Designing an antibody Fv against a Dyella response regulator

The target is a DNA-binding response regulator of the OmpR family, from Dyella: MLVVEDRAELRDSLRFLIERHGHEVLLAASAEEGLAVLRARPDVSLLLTDIGLPGLDGWGLARQARVLRGQLPVIYMSGHAGAEWQAQGVPDSAFLAKPFAMDDLLGWMKALLGAAR

The starting Fv, with heavy (HC) and light (LC) chains each numbered sequentially, is: VH: EVQLVQSGAEVKKPGASVKVSCKASGYTFTDYIMHWVRQAPGQGLEWIGGIVPDSGRTKYRQKFQGRVTMTADTSTSTVYMELSSLRSEDTAVYYCARLDYDPSGLRSRDYLGVWGQGTLVTVSS VL: DVQVTQSPSSLSASVGDRVTITCRSSQSLQGILGKGYLSWYLHKPGKAPQLLIYEGSSRFSGVPDRFSGSGSGTDFTLTISSLQPEDFATYYCMQSYEYPYTFGQGTKVEIK

Modelled complex:
């Protein structure tokens, strides 16, 4: 899966957790870097992205990711509850309000990765 | 307790404008989109549009584009819908409704769970 | 735009009857976990609409067990297992897959 998060400590914490649960994790610090990873790795099965990215934001990243992979599951991480997610989120996306429990993230990963075929 | 309370009935002439208010209470106002739906006499429910209260972002059904304006005042937790260039076919009951979601859910949980009491707008010469 | 079409447009029934209303969408409303972007509402004159079913099949809080939703993809069904006097109303489906959100034309359930 691909994790796009500009804060290095959160990005590293997410990688560690996700790898402990048996998933290969690709990392990006920006939306542009994330898109480059998606172009290079056709086997990416889930996008986890922060909304507040420098440059192109997480909403824009997810839209462009769906142009590349029309059914790619998306989880958004946001500092606030999801009125803007209802307005701007891609269809079949999930939303995690910060701070979120890691069990909630893992639950969504299990559901979305299980449905991705 | 979540409540949406709308302004009172209006009688207008063709060509005028109407502005209906919807005051929200019992929840964090900026967390939810507010939608507007109407029902003309003898007709079904018709979605007009919606507004994100915090950013002011709106979506309107195309037939209302150019005649409808939705705004929000976060200091009073109130949304407004203004409909201009009124015609007799705009006679309807207008409802505000909160677009609910489960923060831990998929986007498919978008539904209109809480409704205002409705505002009758009558357009007659 | 996504169109949703209800049938029948009206029906007459007696208390205790099983009532079935269908909603067909011009495109799939199927969500990633097998749930639909479709909700059902009850509307009585002079009152605000009331949510009954969301996600195609999930009963909203406080809605009696006699109301059930089913279906997937483009075809959805609202069933009232044993019609009660308070159930005589007009019923609407609404799709929430994409803007503009759209309602079905409505199904009026009348007392026989």

All the structures and binding changes here are computed predictions, not measurements.

1. We begin with aspartate in place of LC Tyr37, and the predicted effect on binding is likely neutral. The tyrosine, in CDR-L1, hydrogen-bonds to both the backbone and the side chain of target Asp92, whereas aspartate makes no lasting contact. Those bonds seem dispensable in this setting. The starting design remains our baseline, the best design so far.

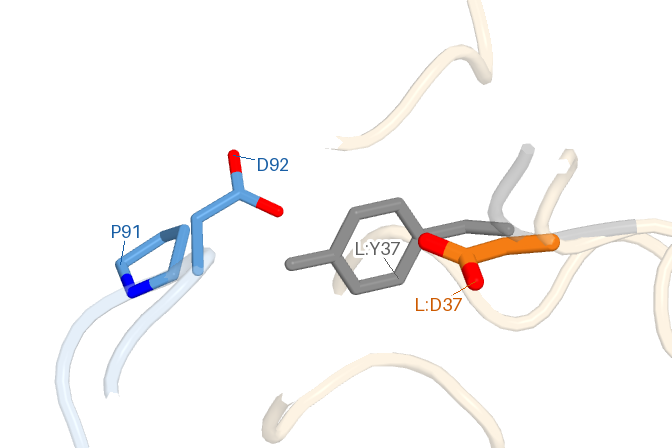
Aspartate in place of LC Tyr37 near target Pro91 and Asp92, with the old side chain gray, the new one orange and target residues blue. Throughout, dashed lines are the polar contacts of just the one model drawn; the description keeps to bonds found in a majority of the models.

2. Next we model asparagine in place of LC Gly31, and it appears to leave binding unaffected. Glycine only grazes target Asp92, and asparagine does the same, so the added side chain finds little to do. New packing elsewhere brings no clear benefit, and the baseline stays.

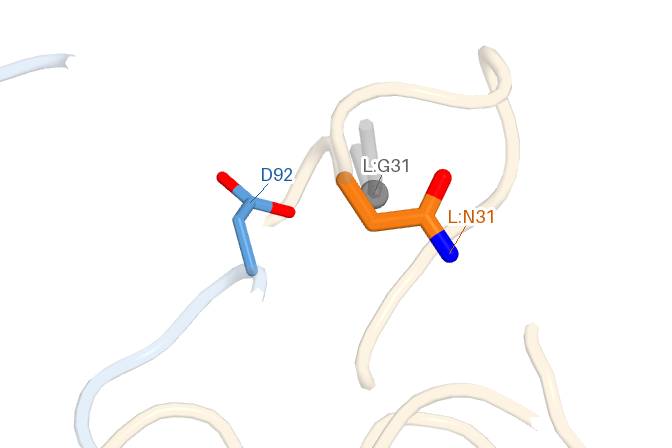
Asparagine in place of LC Gly31, beside target Asp92.

3. With asparagine in place of HC Asp110, the variant is predicted to outperform the baseline. Both side chains hydrogen-bond from CDR-H3 to target Gln86, but HC Arg107 now also packs against target Gly89 and bonds to its backbone. Removing a negative charge may free that nearby arginine to reach the target. We carry the asparagine forward.

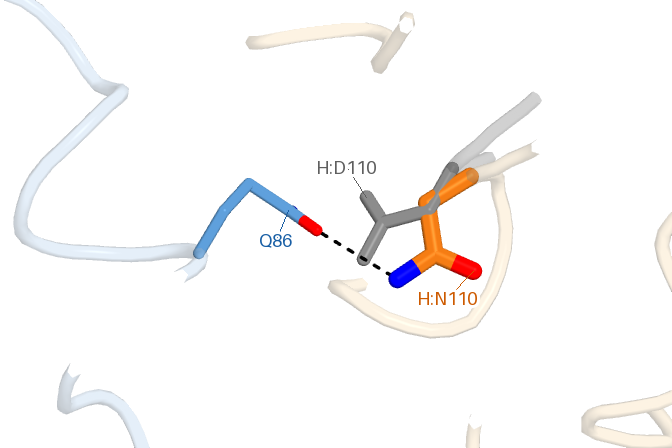
Asparagine in place of HC Asp110, beside target Gln86.

4. Compared with the baseline, the binder carrying methionine in place of HC Ile33 and arginine in place of HC Ser104 shows a gain in predicted affinity. Methionine, in CDR-H1, keeps isoleucine's packing against target Ala83, Gln86 and Ala87, and adds a hydrogen bond from its own backbone to Gln86. HC Leu99 and LC Tyr99 gain bonds to that same residue. At HC position 104, serine brushes target Trp108, while arginine has no steady partner. The flexible methionine may let the loops settle around Gln86, but we cannot separate the two replacements. Both join the baseline.

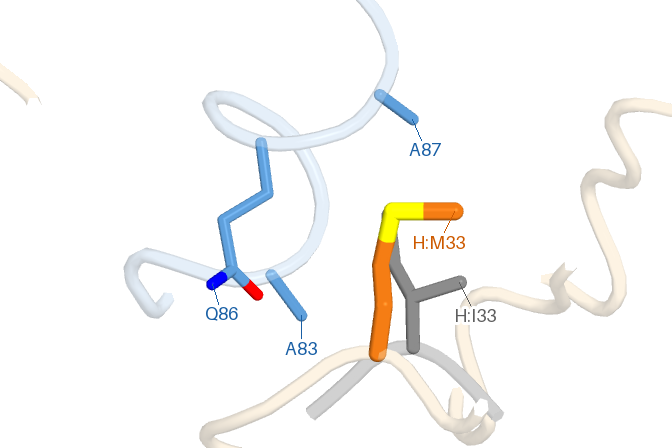
Methionine in place of HC Ile33, with target Ala83, Gln86 and Ala87.

5. This variant has glutamate in place of HC Met33 and tyrosine in place of HC Arg109; its computed affinity falls far below the baseline. Glutamate bonds to the backbone of target Ala87, but gives up methionine's packing on Ala83 and backbone bond to Gln86. HC Leu99 and LC Tyr99 also lose contacts with Gln86. The new tyrosine merely skims target Asp92, where arginine had no stable contact. A charge against nonpolar alanines is a plausible cost, though either replacement could contribute. Neither is kept.

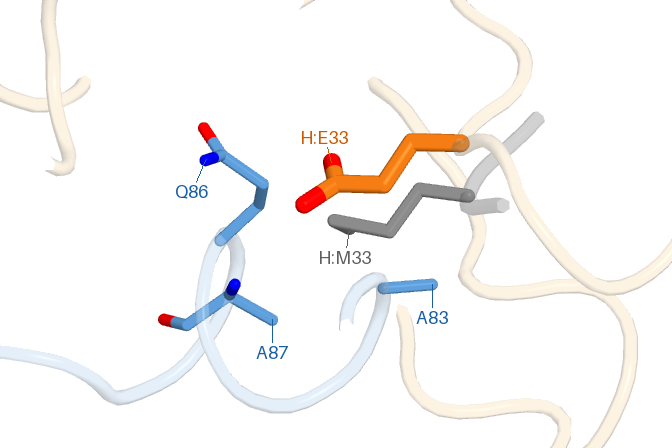
Glutamate in place of HC Met33, with target Ala83, Gln86 and Ala87.

6. For glycine in place of HC Ser108 and glutamine in place of HC Asn110, the predicted binding outlook is likely neutral. Glycine loses serine's packing on target Trp85. Glutamine packs against and bonds to target Gln86, which asparagine only just reaches in the current baseline. HC Arg107 gains bonds to the target backbone, while HC Asp31 and HC Met33 lose contacts with target Ala83. Gains and losses may cancel, and the baseline is unchanged.

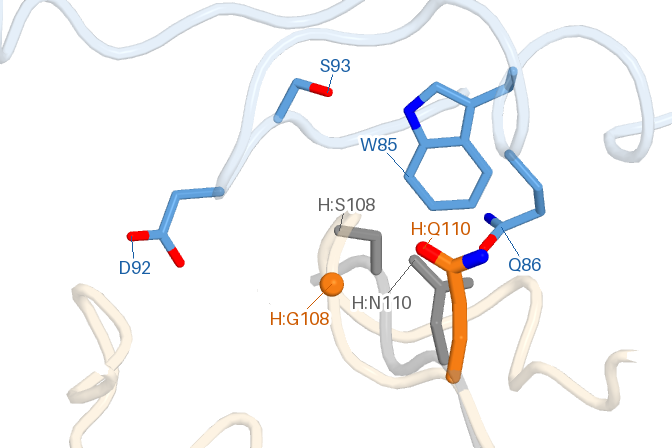
Glutamine in place of HC Asn110 and glycine in place of HC Ser108, with target Trp85, Gln86, Asp92 and Ser93.

7. Here we model isoleucine in place of HC Tyr32, and binding appears much the same. Either residue makes only glancing contact with target Ala83 and Gln86, which suggests that the aromatic ring adds little to the interface. We keep the tyrosine.

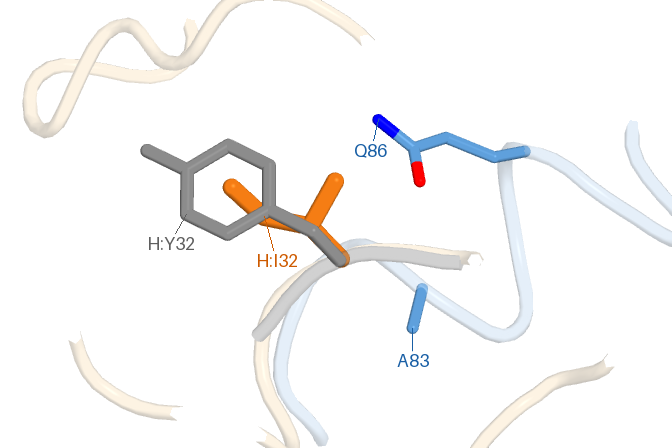
Isoleucine in place of HC Tyr32, near target Ala83 and Gln86.

8. With asparagine in place of LC Ile32, the variant is expected to match the baseline. Isoleucine rests against target Pro73, Asp92 and Ala115; asparagine rests against Leu112 instead. The hydrogen bond to Asp92 survives, as it comes from the binder's backbone. That bond, along with new CDR-H3 contacts, may explain the tolerance. The baseline stands.

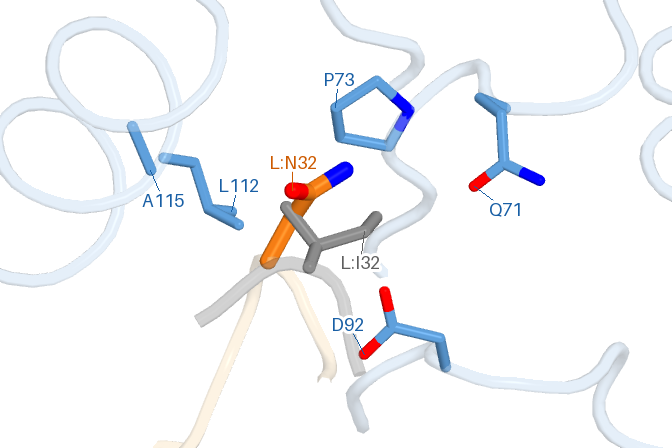
Asparagine in place of LC Ile32, among target Pro73, Asp92, Leu112 and Ala115.

9. Relative to the baseline, the binder carrying leucine in place of HC Asp100 shows essentially no change in predicted affinity. Aspartate lies at the edge of target Gln86, and leucine makes no consistent contact, so its nonpolar surface apparently has nothing to cover. Some surrounding contacts drop away without evident cost. Aspartate stays.

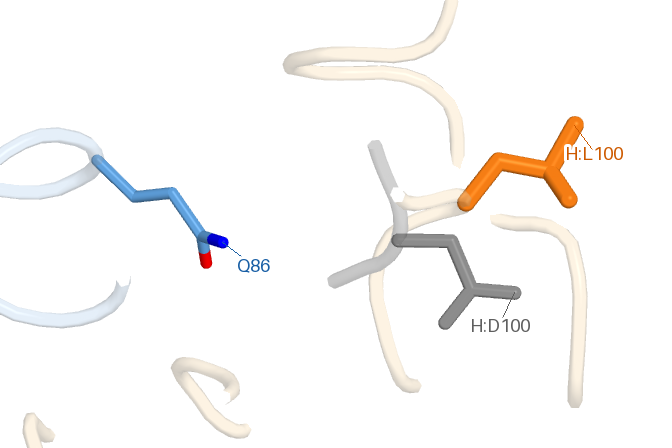
Leucine in place of HC Asp100, near target Gln86.

10. This variant has serine in place of HC Leu99 and methionine in place of LC Leu33; its modeled affinity decreases from the baseline. Serine keeps the backbone bond to target Gln86 but trades leucine's packing for another hydrogen bond. On the light chain, leucine sits against target Ala111 and Leu112, whereas methionine only brushes that surface. Lost nonpolar packing at either site, or both, could be responsible. We retain both leucines.

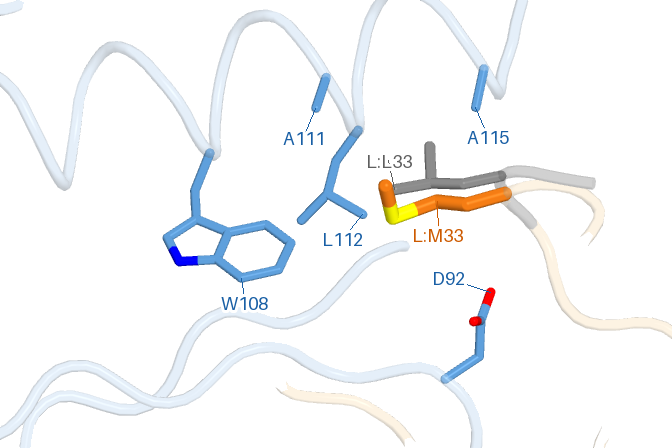
Methionine in place of LC Leu33, with target Trp108, Ala111, Leu112 and Ala115.

11. For isoleucine in place of HC Lys59 and phenylalanine in place of HC Tyr101, the computed outlook for binding is likely neutral. Isoleucine packs against target Ala87, which lysine scarcely reaches. Phenylalanine preserves the ring's contacts with target Gly82, Trp85 and Gln86 and adds Ala83, hinting that the ring matters more than the hydroxyl. Backbone hydrogen bonds lost elsewhere may offset the extra packing. Neither replacement goes forward.

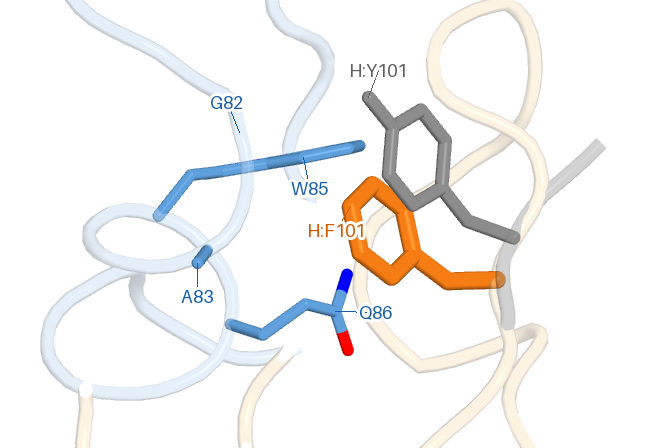
Phenylalanine in place of HC Tyr101, with target Gly82, Ala83, Trp85 and Gln86.

12. Now we model glutamate in place of HC Val52, and it appears to impair binding severely. Valine, in CDR-H2, lies against target Ala83 and Glu84. Glutamate lies against Glu84 and Ala87, bringing like charges together. HC Ser55 loses its hydrogen bond to Glu84, and HC Arg57 its packing on target Gln88. Repulsion probably unsettles the loop, and a new bond from HC Lys59 does not make up for it. Valine stays.

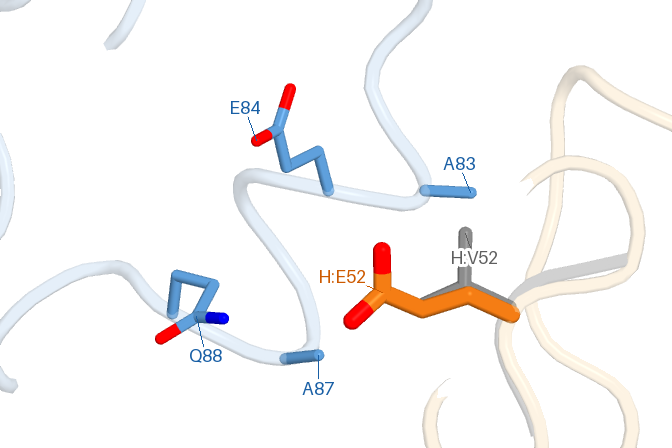
Glutamate in place of HC Val52, with target Ala83, Glu84, Ala87 and Gln88.

13. With glycine in place of HC Ser108, this time alone, the variant is predicted to outperform the baseline. Serine's packing on target Trp85 again disappears, and glycine makes no steady contact itself. However, HC Arg107 gains hydrogen bonds to target Trp85 and Gln86, and HC Tyr101 to Ala83, although some backbone bonds elsewhere are lost. Glycine's flexibility may let CDR-H3 sit more favorably. Since variant 6 starts from the same baseline, its glutamine at HC position 110 seems to cancel this benefit. We adopt the glycine.

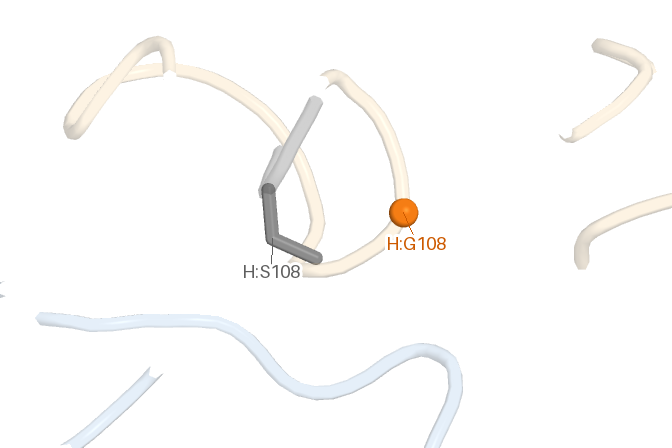
Glycine in place of HC Ser108, with the unedited binder laid onto the variant's pose.

14. Against the baseline, the binder carrying isoleucine in place of LC Leu33 and arginine in place of LC Tyr37 shows a loss of predicted affinity. Isoleucine packs against target Ala111 as leucine does. Arginine exchanges tyrosine's hydrogen bond and packing with target Asp92 for a salt bridge. Elsewhere, HC Arg107 loses its backbone bond to target Gln86, and LC Ile32 its contact with Ala115. The direct contacts do not readily explain the decline, especially as variant 1 tolerates losing the tyrosine. Both replacements are left behind.

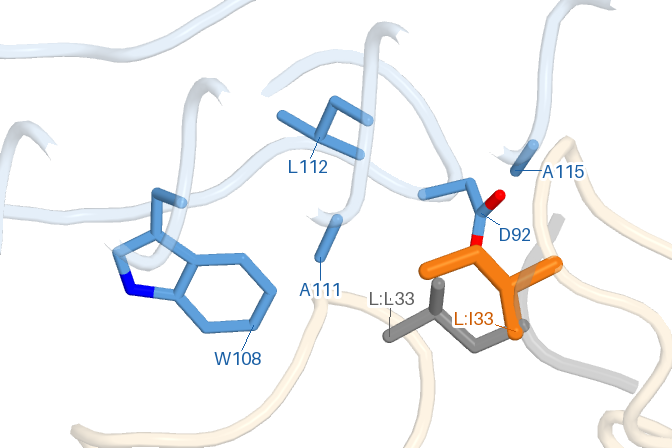
Isoleucine in place of LC Leu33, with target Trp108, Ala111, Leu112 and Ala115.

The best design overall is variant 13, which is predicted to bind far better than the start. It carries methionine in place of HC Ile33, arginine in place of HC Ser104, glycine in place of HC Ser108 and asparagine in place of HC Asp110.

Its sequence is: VH: EVQLVQSGAEVKKPGASVKVSCKASGYTFTDYMMHWVRQAPGQGLEWIGGIVPDSGRTKYRQKFQGRVTMTADTSTSTVYMELSSLRSEDTAVYYCARLDYDPRGLRGRNYLGVWGQGTLVTVSS VL: DVQVTQSPSSLSASVGDRVTITCRSSQSLQGILGKGYLSWYLHKPGKAPQLLIYEGSSRFSGVPDRFSGSGSGTDFTLTISSLQPEDFATYYCMQSYEYPYTFGQGTKVEIK

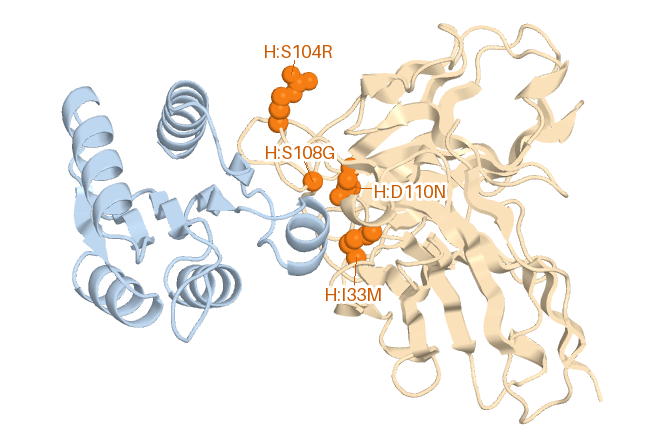
The whole final complex, with the target pale blue, the binder pale orange and side chains that differ from the start as orange spheres.

So what does this target want? The predictions favor a binder that surrounds the target helix from Gly82 to Gln88, especially Gln86. That means nonpolar side chains at HC positions 33, 52 and 99, an aromatic ring at HC 101, and HC Ser55 and HC Arg57 as partners for target Glu84. In CDR-H3, they favor glycine at HC 108 and asparagine at HC 110, apparently helping HC Arg107 reach the target backbone.

The light chain covers target Pro91, Asp92 and the helix around Ala111. LC positions 32 and 37 each tolerate a polar substitute, while leucine remains the safest choice at LC 33. The predictions argue against negative charge at HC 52 and, less certainly, at HC 33. They also caution against giving up packing for an extra hydrogen bond or salt bridge.